# A nanobody against a Serratia toxin

Target, a toxin from Serratia (possibly one domain of it): MPIYKLSVLADEDIYHIVRYTLQHFGLTQAKRYHEELIKVFELLAQNAGLGAECHWVCQDMRRFQYKKHGIYIIKQGDEVLISRVLHQSMDIEALDFPT

Starting binder, a nanobody: ELQLVESGGGLVQAGGSLTVSCAASGFPIIISLVGWSRQAPGKERELVAGINFYDSTYYADTVKGRFTISRDNAKNTLYLQMNSLKPEDTAMYYCARFIGTGRPSLGSARYWGQGTQVTVSG

A model of the two together, with the target as the first chain:
């Protein structure tokens, strides 16, 4: 079964998103959105060609939009690395993208 | 600044009980994958217990039924209640935060504390 990995920064991105959702919309919505993101990661692990190439970030980086967040991935052999999970409004030029 | 500080270890008689605590700072444990590992002298570190965002719990077979993991969100603190302790439970106990979802693994641990010693005498 194809698997995905989270970078340390992606893990922190997800915690920020879930913390924000918890604070503004409550625990039920936070759990729901976290589950939705996990399902998207599993889909991307099975179909790493989804999303658009974003060579301006990093060679071989792809970006998949889910709701208000861009999910940045790199295929690494039989695995997919989730590099970052960033709100669509963020200025990505100043950010690190783990590979 | 993520910190995990364990406390509550000590010397206890076989058959006794002990609770170890882990105070977390820099992240909310309620939305984290957290848990406990232990390492006895001369042995490999092993995962003992974990709890995820959905309150699903994991226990190693060697402690299942005797140990209970829990957390207090107001104090941002993780607990391990250990009952029916055996000499083979003697180890340094480490609190950890793991990357990923669902079930914790030693390979996914990214942050852990300095540990608290639990010694069970027969």
């Amino acid at each position: 079964m194809p698997i995905y990995k989270l970078s340390v920064l992606a893990d922190e991105d997800i915690y920020h998103i879930v913390r924000y959702t918890l604070q503004h919309f409550g625990l039920t919505q936070a759990k729901r959105y976290h589950e939705e993101l996990i399902k998207v990661f599993e889909l991307l692990a099975q179909n790493a060609g989804l999303g658009a190439e974003c060579h301006w970030v990093c060679q071989d980086m792809r970006r998949f939009q889910y709701k208000k967040h861009g999910i940045y991935i790199i295929k690494q052999g039989d695995e997919v690395l989730i590099s970052r999970v960033l709100h669509q409004s963020m200025d990505i030029e100043a950010l690190d993208f783990p590979t | 600044e993520l910190q995990l500080v364990e406390s509550g270890g000590g010397l206890v008689q076989a058959g006794g009980s002990l609770t170890v605590s882990c105070a977390a700072s820099g992240f909310p444990i309620i939305i984290s994958l957290v848990g406990w590992s232990r390492q006895a002298p001369g042995k490999e570190r092993e995962l003992v217990a974990g709890i995820n965002f959905y309150d699903s719990t994991y226990y190693a077979d060697t402690v299942k039924g005797r140990f209970t993991i829990s957390r207090d969100n107001a104090k941002n603190t993780l607990y391990l209640q250990m009952n029916s302790l055996k000499p083979e439970d003697t180890a340094m106990y480490y609190c950890a935060r793991f990357i990923g979802t669902g079930r914790p693994s030693l390979g996914s641990a990214r942050y852990w504390g300095q540990g608290t010693q639990v010694t069970v005498s027969g």

The target site comprises strand residues Y4 and L6 and helical residues V8, D11, E12, Y15, V18, R19, L22, L27, A30, K31, H34, E35 and I38. Both chains are numbered sequentially, without an antibody numbering scheme.

Every structure and binding effect described here is computed, not measured. Each variant is compared with the parent sequence, the best design so far, and its mutations carry forward only where stated.

## CDR3 and CDR2

The first variant is I99->H + R110->I, both in CDR3. The starting binder has no reliable pose, so neither residue has assignable contacts. Introduced into the binder, the pair gives a predicted affinity that is roughly conserved. The pose remains unsettled, leaving no contacts to interpret.

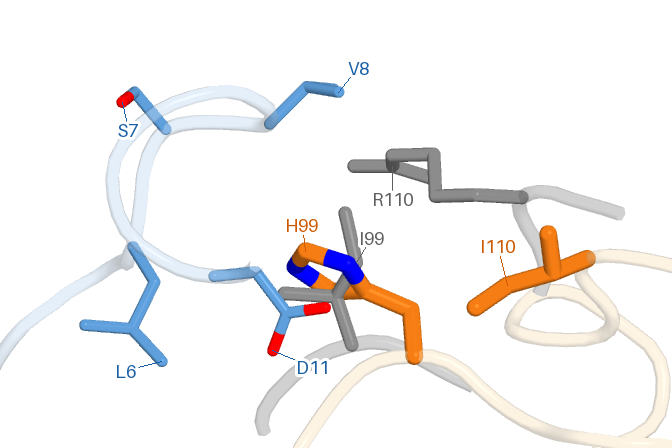
I99->H + R110->I near target L6, V8 and D11, with old side chains gray, new ones orange and target residues blue. Here and below, any dashes link polar atoms that lie close in one sampled model; a bond that most other predictions lack is treated as absent in the text.

F53->I + G100->Y changes CDR2 and CDR3 of the same unsettled parent. Here the takeaway is that predicted binding improves, and both mutations are kept. A defined pose emerges: I53 lies against target K31 and H34, while Y100 meets H34 and makes a backbone hydrogen bond to target D11. The two may brace the histidine together, but their contributions cannot be separated.

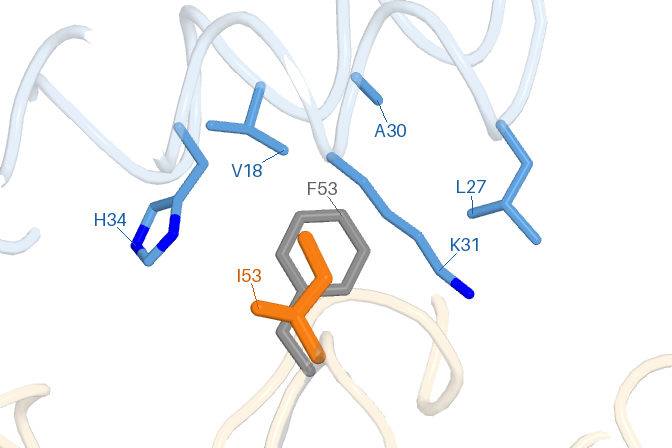
F53->I near target V18, K31 and H34.

## CDR1 and CDR2 along the helices

I31->Q replaces a CDR1 residue nestled among target Y15, V18, R19 and L22. The mutation is a large loss for predicted binding. No reliable pose remains, probably because a polar amide suits this largely nonpolar patch poorly.

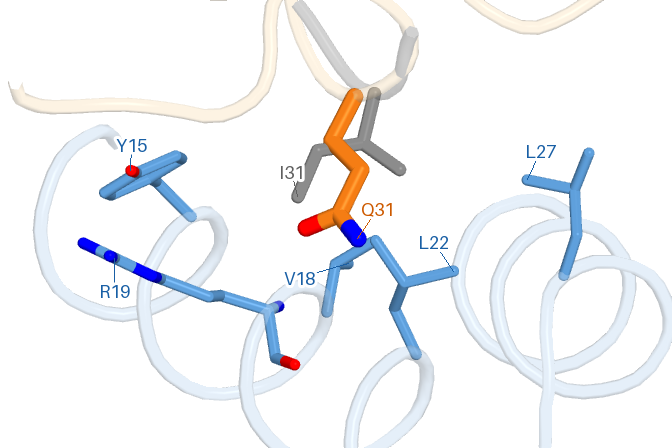
I31->Q overlaid on the parent's pose, near target Y15, V18, R19 and L22.

F27->L removes a CDR1 ring that rests on target Y15. Relative to the parent sequence, predicted affinity decreases. The leucine still meets Y15, and binder R97 gains a salt bridge to target D11, but binder P28, Y54 and D55 lose interactions with target L22, H34 and K31, respectively. The ring may help seat both loops.

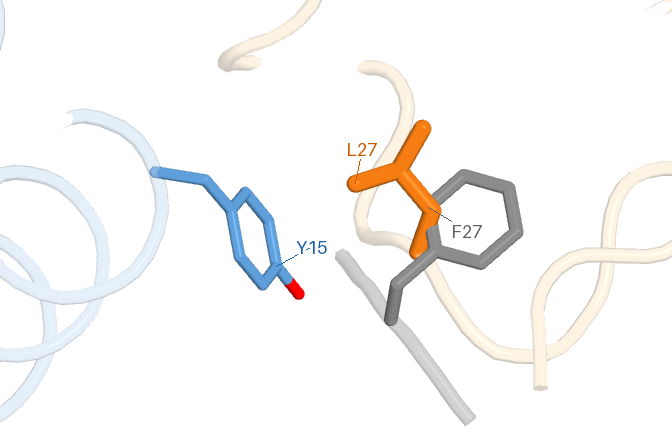
F27->L beside target Y15.

D55->R reverses the charge of a CDR2 residue that forms a salt bridge with target K31. The mutation gives a modelled affinity that is severely compromised. The binder can no longer be placed with confidence, plausibly because attraction to the lysine becomes repulsion.

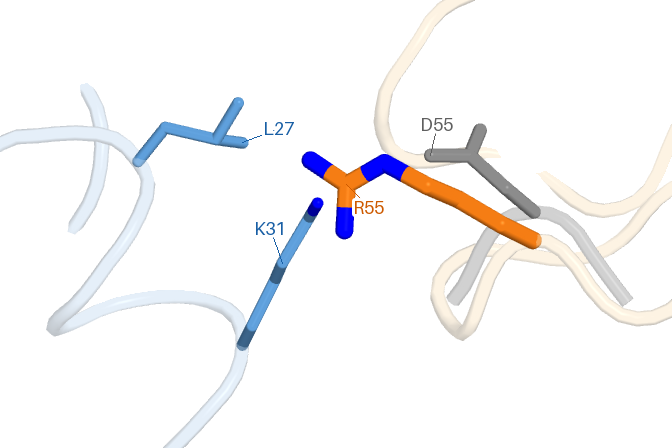
D55->R overlaid on the parent's pose, near target L27 and K31.

Y54->R replaces a CDR2 tyrosine that lies across target K31, H34 and E35, hydrogen bonding to H34 and the E35 backbone. The upshot is that predicted binding deteriorates. Arginine keeps only the packing against E35, and contacts shift in the other loops. A complementary charge apparently cannot replace the ring and its hydrogen bonds.

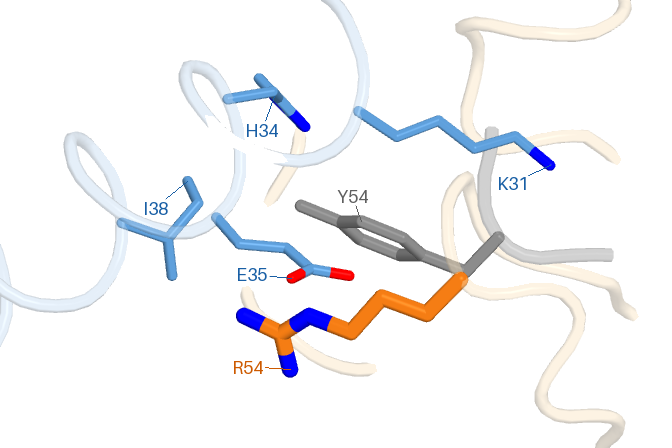
Y54->R near target K31, H34 and E35.

## The CDR3 loop and neighboring CDR2

R97->Y + R110->I removes CDR3 arginines that only graze target Y15 and V8, respectively. The pair is a large loss for computed binding, and the pose becomes uncertain. Such light contacts do not explain this, although positive charge near target D11 and E12 may matter.

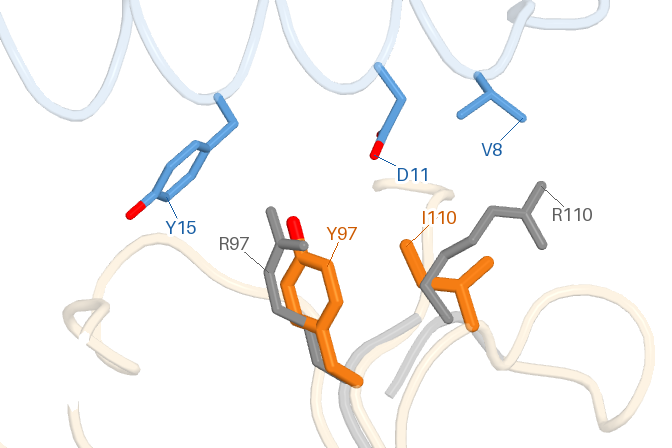
R97->Y + R110->I overlaid on the parent's pose, near target V8, D11 and Y15.

I53->Y puts a ring where isoleucine meets target K31 and H34. Against the parent sequence, predicted affinity decreases sharply. No dependable pose is found, as with the original phenylalanine, suggesting that an aromatic side chain fits badly here.

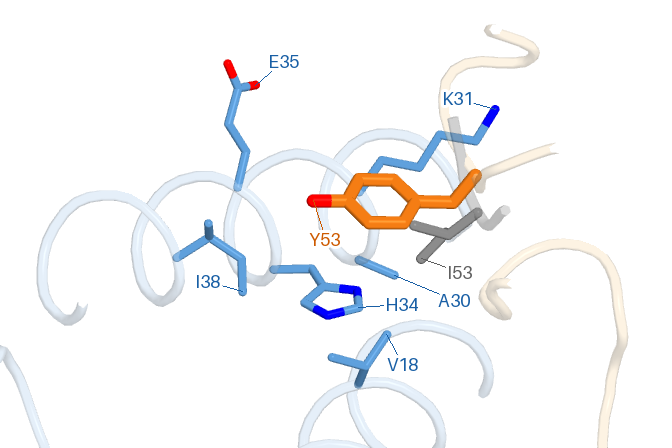
I53->Y near target A30, K31 and H34.

G102->P + S108->G changes CDR3 residues with no persistent target contact. Introduced together, they give a predicted affinity that is greatly improved, and both are kept. Neither new residue steadily touches the target, but binder R97 now packs against target Y15. Proline restricts a backbone and glycine frees it, so either or both may favor a better loop shape.

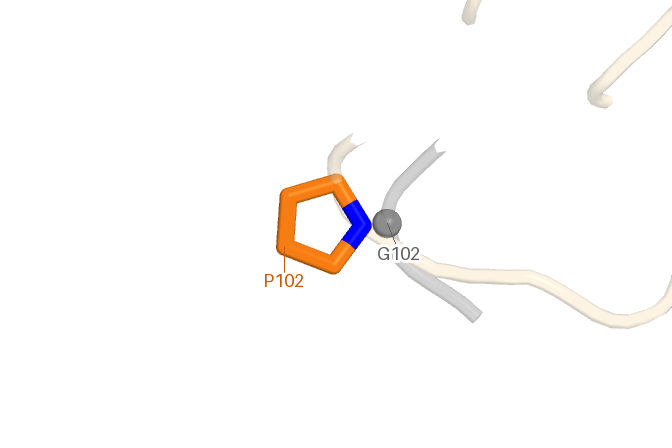
G102->P, with no target residue close enough to draw.

R97->Q + I99->R alters that Y15 contact and an isoleucine lying on target L6, V8 and D11. The takeaway is that predicted binding deteriorates badly. Q97 merely brushes Y15, and R99 keeps only D11. Binder Y100 trades target I38 for I14 and Y15, while binder R110 pairs with D11. Lost nonpolar packing is a likely cause, though neither mutation is isolated.

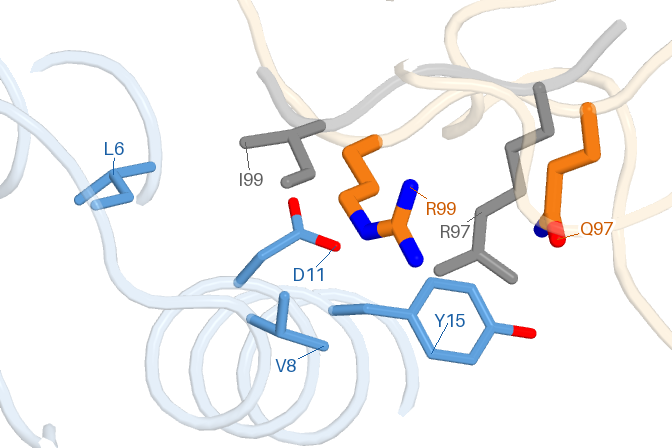
R97->Q + I99->R near target L6, V8, D11 and Y15.

I99->R + Y100->S changes the same isoleucine and the tyrosine resting on target H34 and I38. The combination is a large loss for predicted binding. R99 touches target D11 and hydrogen bonds to the target L6 backbone, and S100 retains the backbone bond to D11. Binder P102 reaches I38 and R110 again pairs with D11, but these gains seem unable to replace two bulky, largely nonpolar side chains.

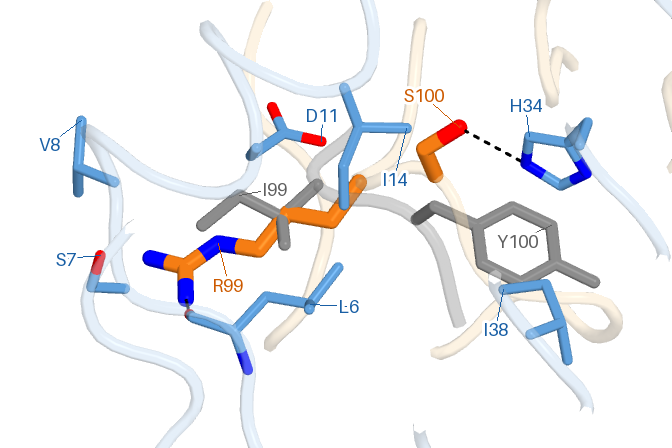
I99->R + Y100->S near target L6, D11, H34 and I38.

## CDR1 around target Y15 and R19

P28->L replaces a proline touching target Y15, R19 and L22. Predicted affinity increases over the parent sequence, and the mutation is kept. L28 lies against R19 and makes a backbone hydrogen bond to Y15, although binder I31 leaves L22 and R97 loses its packing on Y15. Replacing proline frees a backbone NH, which may explain the new bond and the gain.

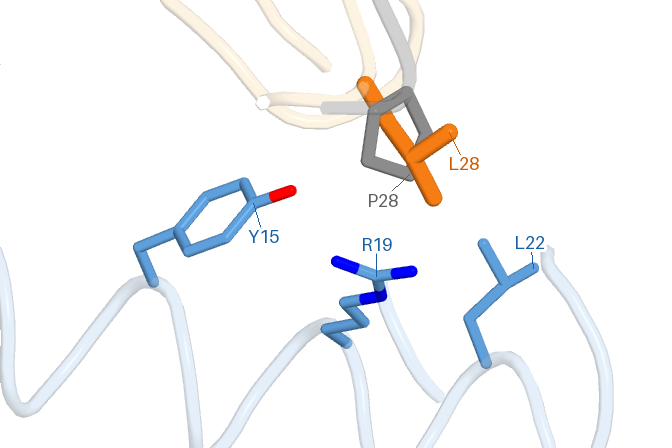
P28->L near target Y15, R19 and L22.

I31->Y enlarges the residue now seated on target Y15, V18 and R19. The mutation gives a predicted affinity that is heavily compromised. Tyrosine reaches target L22 but loses V18, and binder L28, I30 and I53 lose packing on target R19, L27 and K31, respectively. Despite new contacts elsewhere, the ring probably displaces its neighbors.

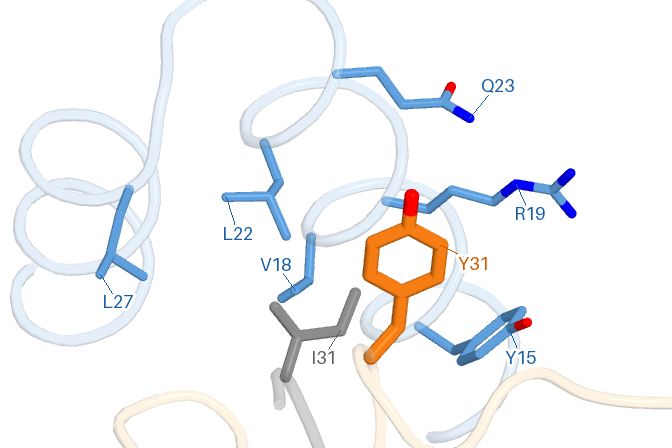
I31->Y near target Y15, V18, R19 and L22.

## Around target L27, K31 and H34

I53->P + F98->L changes the isoleucine against target K31 and H34 and a CDR3 residue that skims target D11. The result is that modelled binding deteriorates. L98 remains marginal, P53 hardly reaches its partners, and the salt bridge from binder D55 to K31 disappears. Proline may distort CDR2, although F98->L could also contribute.

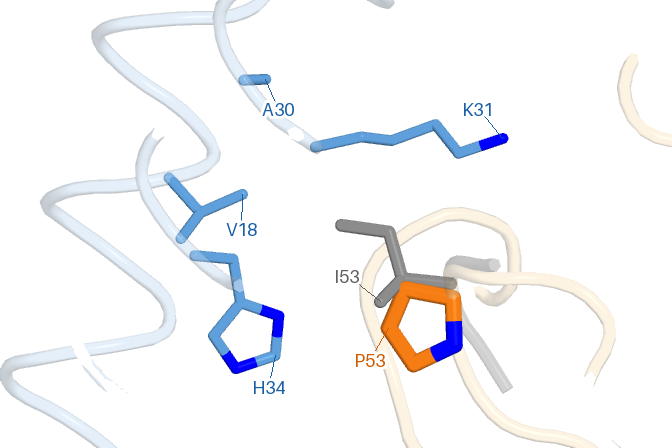
I53->P near target A30, K31 and H34.

I53->W places the largest side chain at that same contact. It is a large loss for predicted binding. Tryptophan touches target V18 and H34 but leaves K31, and binder D55 again loses its salt bridge. Excess bulk probably shifts the loop.

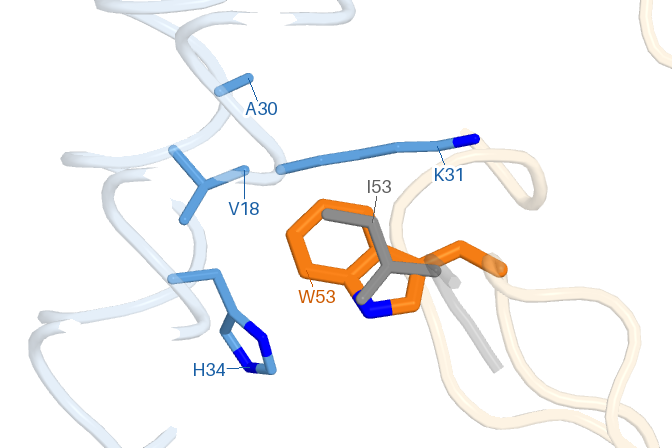
I53->W near target V18, K31 and H34.

I30->E adds charge where CDR1 leans on target L27. With the parent sequence as reference, predicted affinity is essentially maintained, and I30 stays. Glutamate still meets the leucine, perhaps through its methylene groups while the carboxylate remains in water.

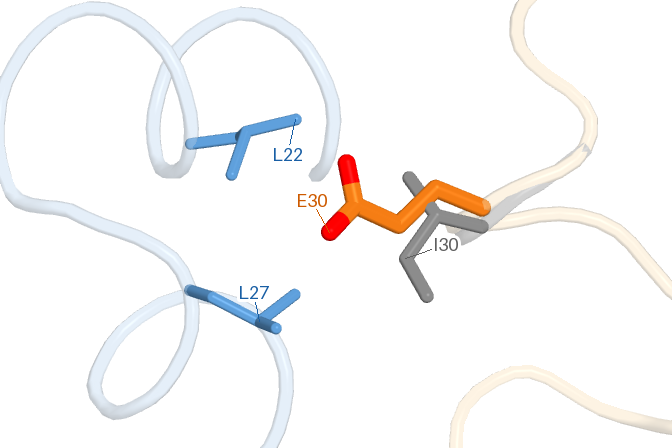
I30->E near target L22 and L27.

L28->I alters the branching of the residue that touches target R19 and bonds to target Y15. It gives an expected affinity that is about conserved, so L28 stays. Both interactions persist, and binder I28 and I31 gain target L22 while binder I99 loses target L6. A backbone bond is presumably indifferent to which isomer carries it.

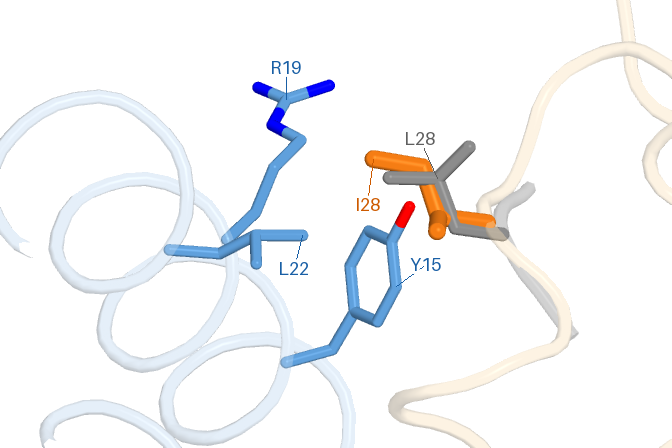
L28->I near target Y15, R19 and L22.

I53->E + Y111->H changes the isoleucine on target K31 and H34 and a CDR3 tyrosine that grazes target E12. The takeaway is that predicted binding deteriorates steeply. E53 hydrogen bonds to H34 but gives up the packing, H111 makes no lasting contact, and binder D55 loses its salt bridge. A carboxylate may be costly in this snug position, though the two effects are not separated.

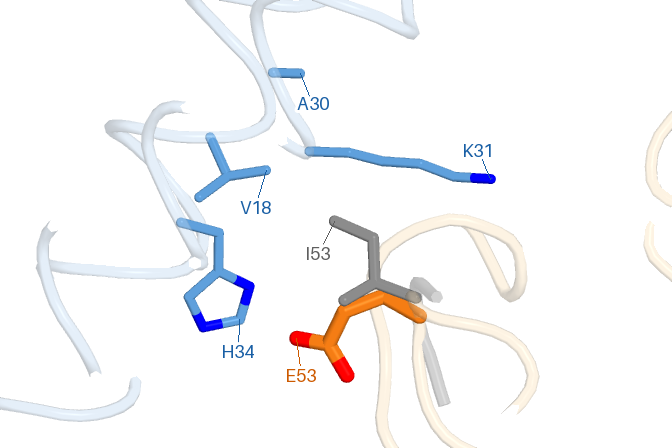
I53->E near target A30, K31 and H34.

## The whole interface

The best design carries P28->L + F53->I + G100->Y + G102->P + S108->G. It has a confidently modelled interface and is predicted to bind far better than the starting nanobody.

Its sequence is: ELQLVESGGGLVQAGGSLTVSCAASGFLIIISLVGWSRQAPGKERELVAGINIYDSTYYADTVKGRFTISRDNAKNTLYLQMNSLKPEDTAMYYCARFIYTPRPSLGGARYWGQGTQVTVSG

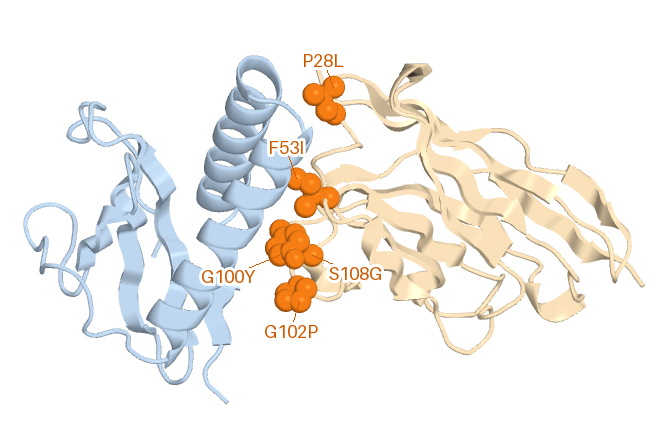
The final complex, with the target pale blue, the binder pale orange and side chains that differ from the start as orange spheres.

In CDR1, the predictions favor an aromatic F27 on target Y15, leucine or isoleucine at 28 with its backbone bond, and a compact hydrophobic I31 against target V18. Position 30 tolerates glutamate. In CDR2, they favor aliphatic I53 and hydrogen-bonding, aromatic Y54 around target H34, with acidic D55 paired to target K31.

In CDR3, they favor hydrophobic I99 on target L6 and V8 and aromatic Y100 on target H34 and I38, supported by the P102 and G108 pair and with R97 and R110 retained. All the CDR3 evidence comes from paired mutations.

The predictions disfavor glutamine or tyrosine at binder position 31, arginine at 54 or 55, and aromatic rings at 53, where proline and glutamate are also suspect. A new salt bridge to target D11 does not rescue any variant in which it appears, so the computed preference is for well-fitted packing and an intact bridge from binder D55 to target K31.